The binder covers a mostly helical surface of a Bacillus AAA domain-containing protein, where aromatic side chains lie among histidines and charged residues. All structures and outcomes here are model predictions, with no experimental check behind them.

Target sequence: MTQVILFRGKICTGKTTISNSVGAQLHIPVIHKDDLYDSIAEHITDHFIRNKICFDILFRLLESTLACNATVIIDFGYNHLDDVLKLKSWVEQRKGILTSISCTCSDESVWAHRLNERKTNPQPNQLITDLYELKKHYSTIDAVLLEDELQLDCIEDIHLLTKKVIHYIHKKKGK

Starting binder, a 65-residue minibinder: SRQRRTLESYLFYYIKHGYTVDEAIELYKQGEVYSEAAYPLTPDEQAEFLEIALEYKAYKESLNQ

Computed backbone of the complex, before any changes:
């Protein structure tokens, strides 16, 4: 059965490193959203247009991959459970299985610092609004995992994380 | 509800990427609001997105008074 292996989660949670490590060890191709997103950045500046294009390309590649009965690793955010469930259904309709891995980072202070940069001289009410908006965006992300989903913490050793993922992939494949 | 929290996250994802709340409402009127993974919203989700955007607009206006 064709497997689509998803590494999902917020930016800076190790998705790229772990997915590459797993892909190298299992000899499975890895598709990174950032490679698509950055490739069109010179020509398309609007984030939402670039984001839409990245997902359109992803679904075209997945359609072809599933038609060939090939397994693929994808490194895409998919931060909201409702989006993951739609992907799962879409893959299952095409006779595949979705193997989903949630990447997290327990060091929230480093993550918050990176988010708290770069607007010069915000006014006090603008700063409160910016923090409110950031909190609302991120407070609902990663609240709910897919049933039986593997969760990783990016502060752990990469070799241990890779072993966990490989065991999880084999367990899901054996069902 | 989880749906409401998810739709709040979508609105603030637009705002994070440089949209004003008024621009997000305009995208809604044009049927151009999508999830983070670029899935279209259902009519019920779109209606709730609009409610959230209008509440946030009122909140911002109260801070500027």
């Amino acid at each position: 059965m064709t497997q689509v292996i998803l590494f999902r989660g917020k930016i800076c949670t190790g998705k790229t490193t772990i997915s590459n490590s797993v892909g190298a060890q299992l000899h499975i191709p890895v598709i990174h959203k950032d490679d698509l997103y950055d490739s069109i950045a010179e020509h398309i500046t609007d984030h939402f247009i670039r984001n839409k294009i990245c997902f359109d390309i992803l679904f075209r590649l997945l359609e072809s991959t599933l038609a060939c009965n090939a397994t693929v690793i994808i490194d895409f955010g998919y931060n909201h459970l409702d989006d993951v469930l739609k992907l799962k259904s879409w893959v299952e309709q095409r006779k595949g299985i979705l193997t989903s891995i949630s990447c997290t980072c327990s060091d929230e202070s480093v993550w918050a610092h990176r988010l708290n940069e770069r607007k010069t001289n915000p006014q006090p009410n603008q700063l409160i609004t910016d923090l409110y908006e950031l909190k609302k965006h991120y407070s609902t992300i990663d609240a709910v995992l897919l049933e039986d989903e593997l969760q990783l913490d990016c502060i752990e050793d990469i070799h241990l994380l890779t072993k966990k993922v490989i065991h999880y992939i084999h367990k899901k494949k054996g069902k | 509800s989880r749906q409401r929290r998810t739709l709040e996250s979508y609105l603030f994802y637009y705002i994070k990427h440089g949209y004003t709340v008024d621009e997000a409402i305009e995208l809604y009127k044009q049927g151009e609001v999508y999830s983070e993974a670029a899935y279209p919203l259902t009519p019920d989700e779109q209606a709730e997105f609009l409610e959230i955007a209008l509440e946030y607009k009122a909140y911002k206006e109260s801070l500027n008074q």

At the start, the binder's first helix runs past the target's His47, Phe48, His80 and His137. A binder loop, from Ser35 to Tyr39, lies against the target's Phe55, Tyr78 and Asp83, and the binder's third helix reaches the target's Tyr132 and Glu133. Each trial mutates the incumbent, the best binder so far, and is judged against it.

Trial 1, Phe12Leu, leaves predicted binding about where it was. The phenylalanine, in the first helix, rests against the target's Glu133, Lys136 and His137, while leucine reaches only Lys136. Binder Glu36 also loses its hydrogen bond to target Asn79. The ring's broader coverage seems to add little, and the starting design stays the incumbent.

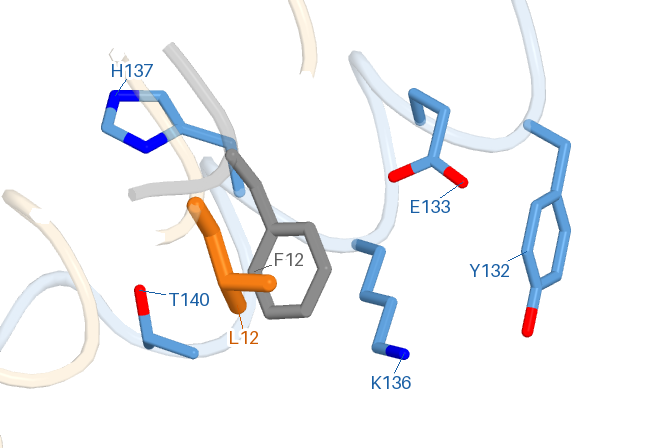
Phe12Leu near target Glu133, Lys136 and His137, with the old side chain in gray, the new one in orange and target residues in blue. Dashes in these pictures mark polar contacts in a single prediction; the text follows the consensus of the predictions, so the two can differ.

Trial 2, Arg5Gln+Ala37Arg, is expected to reduce affinity sharply. Arg5, in the first helix, touches target Thr140. Ala37, in the loop, nestles against target Phe55, Tyr78 and Asp83, with a backbone hydrogen bond to Asp83. The model cannot place the variant reliably. Arginine may be too long for the alanine's space, but the two mutations cannot be separated, and both are dropped.

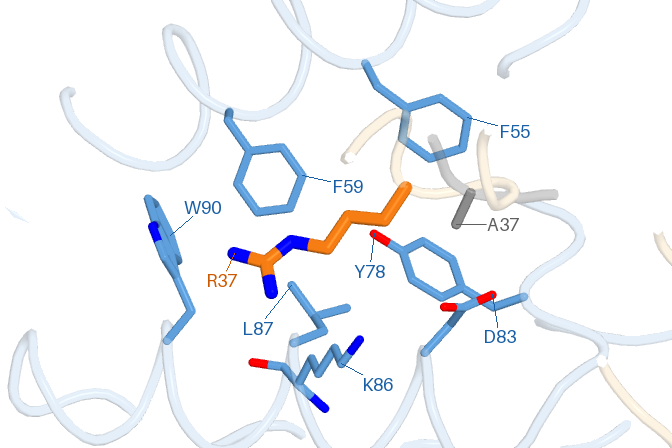
Ala37Arg with target Phe55, Tyr78, Asp83 and their neighbours.

In trial 3, Glu36Tyr makes no appreciable difference to the score. This loop position keeps its backbone hydrogen bond to target Asn51, which needs no particular side chain, but gives up the bond to Asn79 and the contact with His80. Binder Tyr10 and Phe12 also lose touch with target His80 and Lys136, respectively. These losses appear affordable in this design, and the incumbent is unchanged.

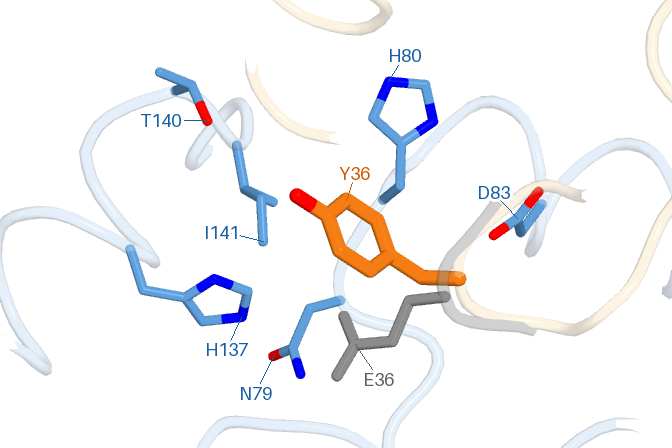
Glu36Tyr beside target Asn79, His80 and Asp83.

With Glu8Gln, trial 4 is about as likely to bind as the incumbent, by the model. Removing this charge from the first helix breaks a salt bridge to target Lys136, and glutamine finds no steady partner. Binder Glu36 again loses its bond to target Asn79. The salt bridge probably contributes little, as is common where water competes for the charges. Glu8 stays.

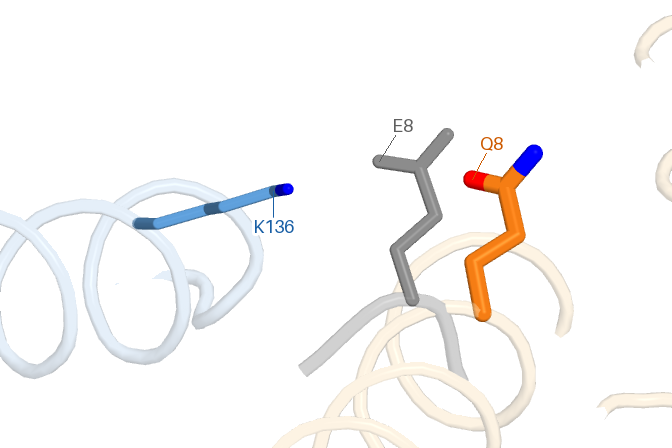
Glu8Gln and target Lys136.

Trial 5 tries Ser9Met+Ala37Asp, and expected affinity hardly moves. Ser9, in the first helix, hydrogen-bonds to target His80 and His137, whereas methionine leans on His80 and Lys135. Asp37 keeps the alanine's neighbours and bonds to the backbone of target Tyr78, but brings a negative charge close to target Asp83. The binder shifts, drawing away from target His137 and toward Leu131. Gains and losses may cancel, and the pair is not kept.

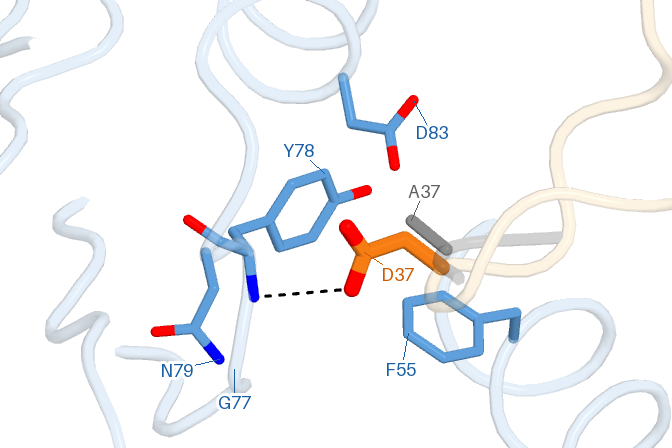
Ala37Asp among target Phe55, Tyr78 and Asp83.

Tyr10Ser+His17Asn, in trial 6, is predicted to diminish binding. Both mutations take rings out of the first helix: Tyr10 lies against target His80, and His17 against target His47 and Phe48. The variant has no dependable placement, so its contacts are unknown. Lost ring surface is a plausible cause, though neither position can be singled out. The starting design remains the incumbent.

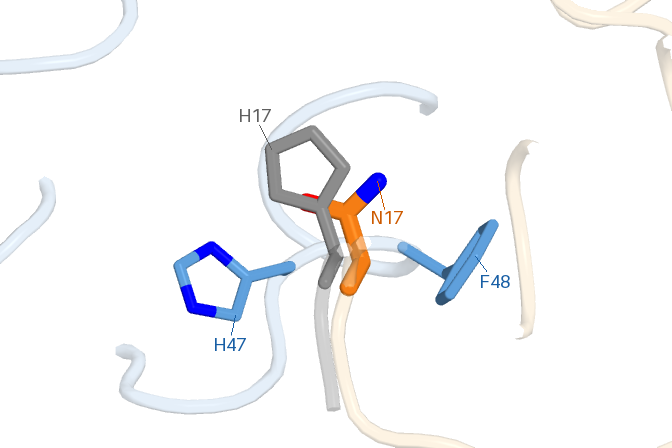
His17Asn next to target His47 and Phe48.

Trial 7, His17Tyr, is expected to enhance affinity. Tyrosine meets the same target residues as histidine, His47 and Phe48, while binder Glu36 loses its bond to target Asn79. Since the partners at position 17 are unchanged, the likely explanation is that a larger, less polar ring covers this aromatic patch better. The variant becomes the incumbent.

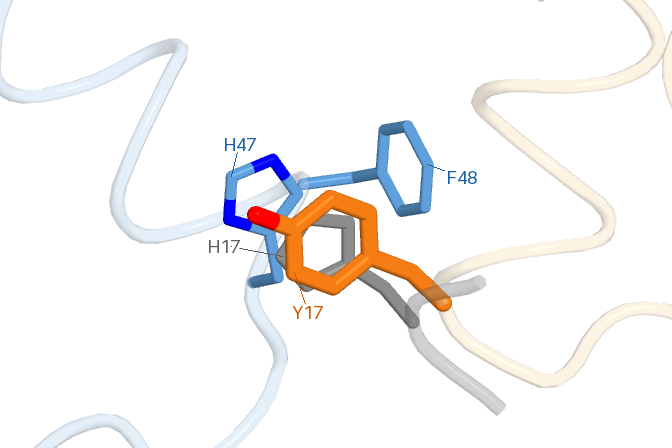
His17Tyr next to target His47 and Phe48.

In trial 8, Tyr14Lys is inferior by the score. Lysine still reaches target Phe48 from the first helix, but the binder shifts. Its Ser9, Phe12 and Tyr56 lose contact with target Thr140, Glu133 and Tyr132, respectively, although its Glu36 regains target Asn79. A flexible, charged chain is probably a poorer partner for Phe48 than a flat ring. Tyr14 is retained.

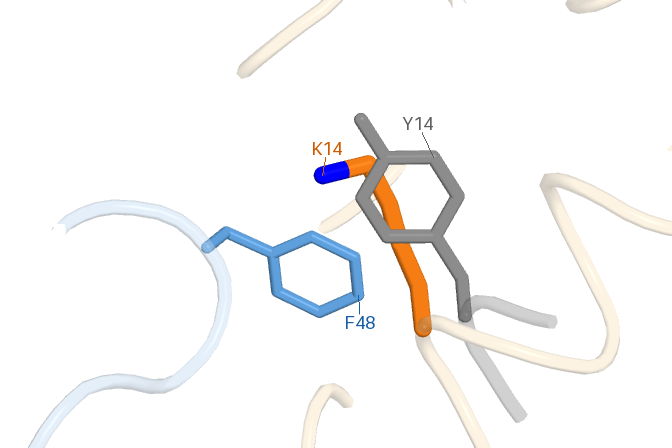
Tyr14Lys and target Phe48.

Ala37Ser, trial 9, has no clear effect on predicted binding. Serine preserves the contacts with target Phe55, Tyr78 and Asp83, including the backbone hydrogen bond, and adds a side-chain bond to Asp83. The site evidently has room for a hydroxyl, but the new bond may only repay the cost of stripping water from it. The incumbent keeps alanine.

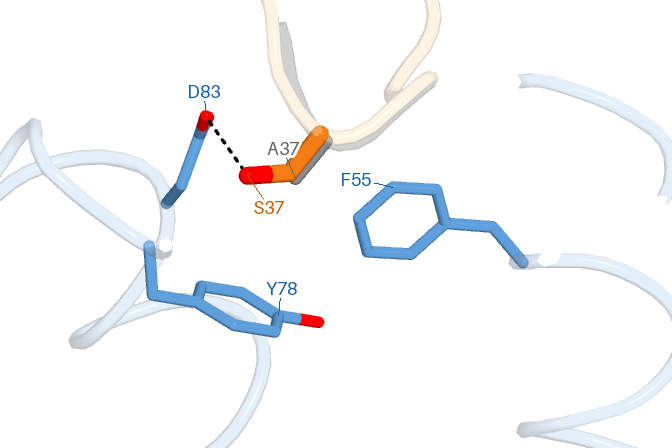
Ala37Ser among target Phe55, Tyr78 and Asp83.

Trial 10 introduces Glu45Ile, which is much less likely to bind, by the model. Glu45, in the binder's third helix, sits near the like charge of target Asp82, so removing it might seem to relieve repulsion. Instead, the model no longer settles on a binding position. The contacts do not explain this; the glutamate may support the binder's own fold or the local charge balance. It stays in place.

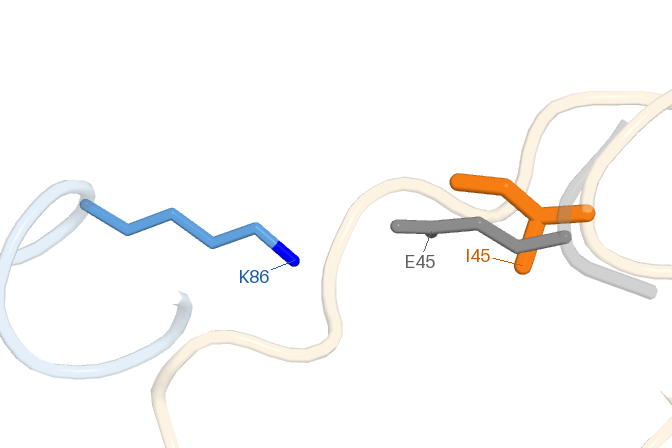
Glu45Ile near target Lys86, with the variant laid onto the earlier design's pose.

Trial 11, Tyr13Ser+Ala24Val, is predicted to boost binding. Tyr13, in the first helix, hydrogen-bonds to target His47 and touches His47, Phe48 and His137, while serine touches only Phe48. Position 24, in the second helix, has no steady target contact either way. Elsewhere, binder Tyr19 gains a hydrogen bond to target Asp46 and binder Glu36 bonds to both the side chain and backbone of target Asn79, while binder Ser9 loses a bond to target Thr140. The smaller residue may let the binder seat better, or valine may firm up its fold. Both mutations join Tyr17 in the new incumbent.

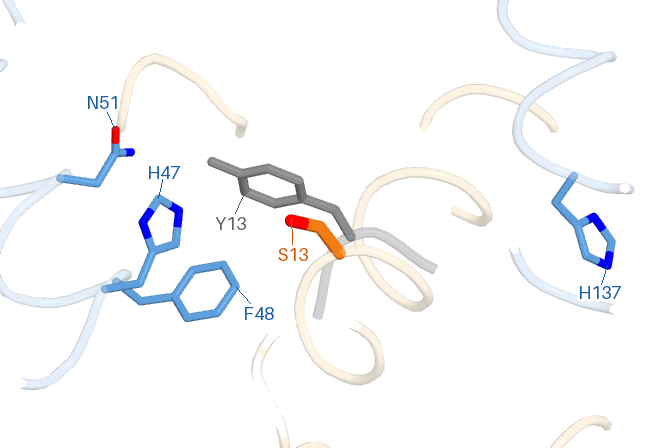
Tyr13Ser with target His47, Phe48, Asn51 and His137.

For trial 12, Tyr19Asn+Glu36Tyr is expected to hurt considerably. Tyr19, in the loop after the first helix, bonds to target Asp46 and lies against Phe48; the shorter asparagine only grazes Phe48. Tyr36 keeps target Asn51 and His80 and gains a hydrogen bond to His137, but abandons Asn79. Two separate parts of the interface lose hydrogen bonds together, so this trial cannot apportion the cost. Neither mutation is kept.

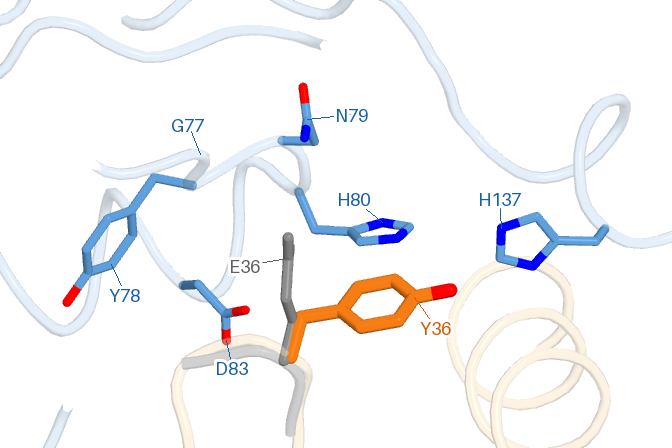
Glu36Tyr near target Asn79, His80 and His137.

Trial 13, Tyr28Leu+Ala53Leu, is superior by the score. The positions lie in the binder's second and third helices, and neither has a steady target contact before or after. Interface contacts therefore offer no explanation. Leucine suits helices and hydrophobic cores, so better packing within the binder is a reasonable guess. The pair is carried forward into the incumbent.

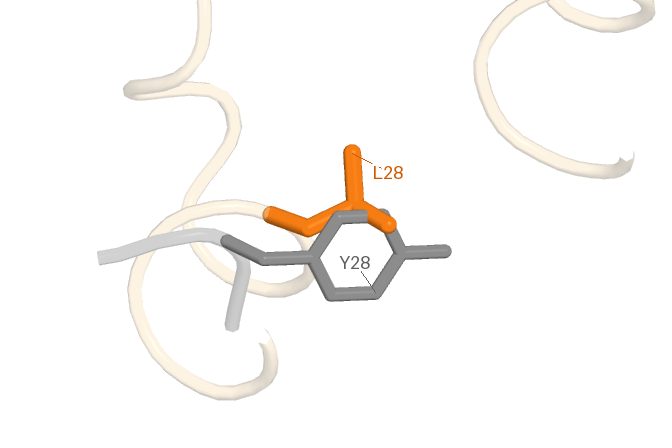
Tyr28Leu, with no target residue close enough to be drawn.

In trial 14, Tyr34His+Ala37Leu is predicted to diminish binding greatly. Both positions are in the loop, where Tyr34 rests on target Lys52 and Ala37 fits against target Phe55, Tyr78 and Asp83. No trustworthy complex emerges. As with arginine, a bulky residue at 37 may crowd the site, here even without a charge, though His34 could share the blame. The incumbent stands.

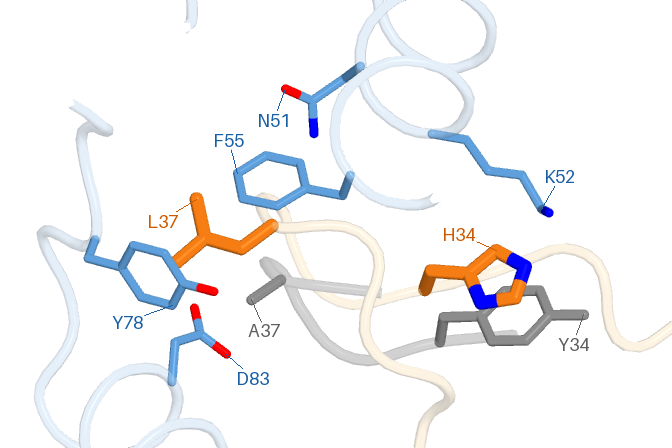
Ala37Leu and Tyr34His with target Lys52, Phe55, Tyr78 and Asp83.

Trial 15 applies Glu36Tyr alone to this incumbent, and it is expected to reduce affinity. Tyrosine keeps target Asn51 and His80 and removes a like charge near Asp83, but loses all contact with Asn79. Binder Tyr39 also comes away from target Phe59 and Tyr78. The same mutation was neutral in trial 3, when the glutamate engaged Asn79 less fully and Tyr39 was undisturbed, so its cost appears to depend on the surrounding design. Glu36 is retained.

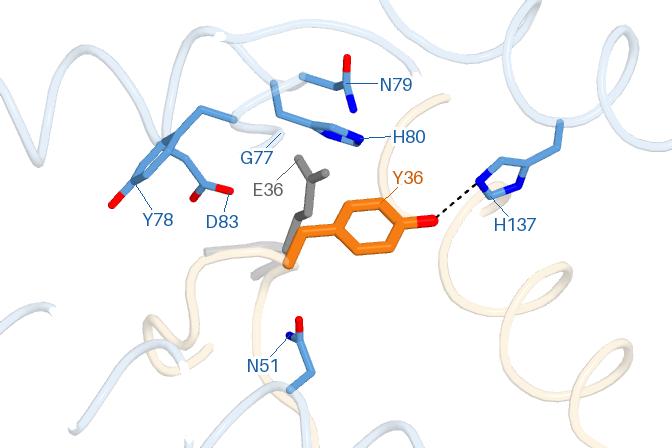
Glu36Tyr with target Asn51, Tyr78, Asn79 and His80.

By the model, trial 16, Tyr17His+Ala37Lys, is far less likely to bind. Tyr17 now covers target Leu127 as well as His47 and Phe48, and Ala37 still sits against target Phe55, Tyr78 and Asp83. The variant's position is too uncertain to read contacts from. Reverting to histidine presumably costs something, but earlier designs docked with it, which casts suspicion on the long lysine. Both mutations are discarded.

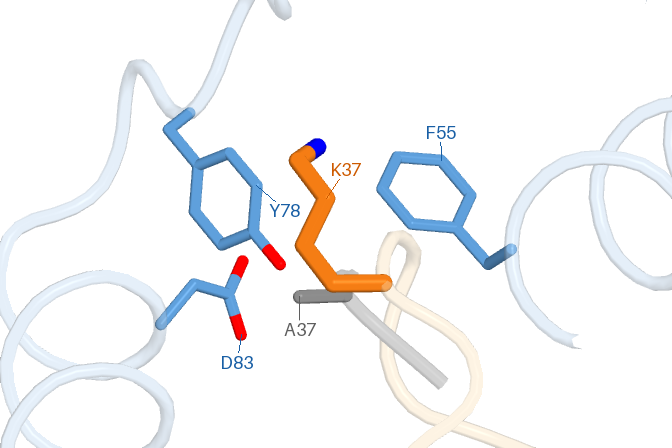
Ala37Lys among target Phe55, Tyr78 and Asp83.

Trial 17, Ser9Asp+Ala37Pro, is inferior to the incumbent by the score. Ser9 by now only brushes the target, while aspartate bonds to target His80 and touches Thr140. Proline keeps the alanine's neighbours but, having no backbone NH, loses the hydrogen bond to target Asp83. Binder Ser35 also loses its bond to Asp83, and binder Glu36 slips off target Asn79 and His80, bonding to the backbone of Tyr78. Disturbance of the loop is the likelier cause, though Asp9 is not tested alone. The pair is dropped.

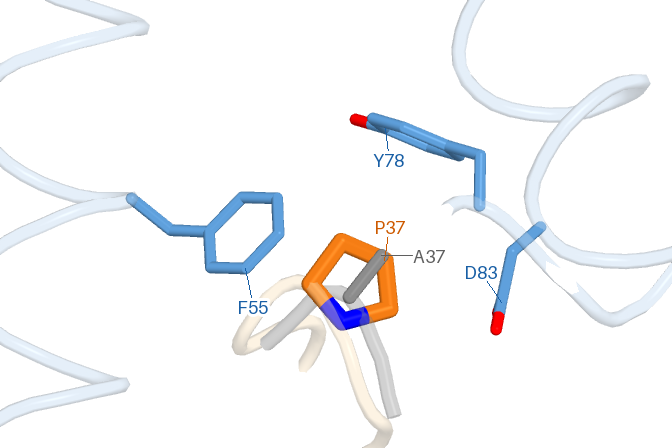
Ala37Pro among target Phe55, Tyr78 and Asp83.

Ser13Leu+Ser62Lys, in trial 18, is expected neither to help nor to hurt noticeably. Leucine touches target Phe48 just as serine does, and position 62, in the third helix, has no steady target contact with either side chain. Position 13 thus seems to tolerate a medium-sized residue without clear benefit. The incumbent is unchanged.

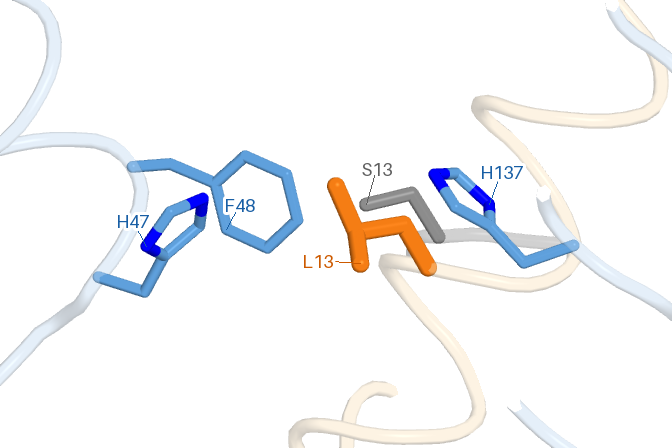
Ser13Leu near target His47, Phe48 and His137.

The best design overall is the one from trial 13, carrying Tyr13Ser+His17Tyr+Ala24Val+Tyr28Leu+Ala53Leu. It is far superior to the start by the score, and its interface is predicted with confidence.

Final binder: SRQRRTLESYLFSYIKYGYTVDEVIELLKQGEVYSEAAYPLTPDEQAEFLEILLEYKAYKESLNQ

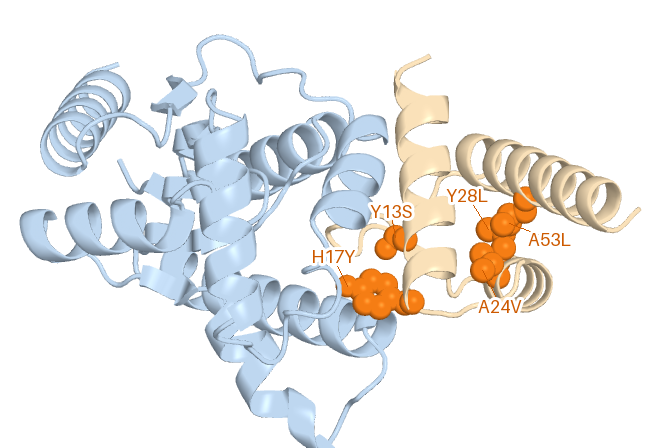
The whole final complex, with the target in pale blue, the binder in pale orange and the side chains that differ from the start as orange spheres.

The predictions favor a binder that holds two patches of this target. Around target His47 and Phe48, they favor aromatic rings: tyrosine at binder positions 14 and 17, and probably at 19, where it also bonds to target Asp46. Serine or leucine serves at position 13. Around target Phe55, Tyr78 and Asp83, they favor a closely fitted loop, with Glu36 bonding to target Asn79 and a small residue at 37, alanine or serine, whose backbone can bond to target Asp83. Binder Ser35 and Tyr39 complete this patch, though neither is varied.

The contacts of binder positions 8 and 12 with the target's helix around Lys136 seem to matter less. Away from the interface, the predictions favor Val24, Leu28 and Leu53, each tested only as part of a pair. They argue against lysine at 14, tyrosine at 36 in the developed design, and isoleucine in place of Glu45, despite the nearby like charge. Long or bulky residues and proline at 37 are also best avoided: every variant carrying one is predicted to bind less well, although each has a second mutation too.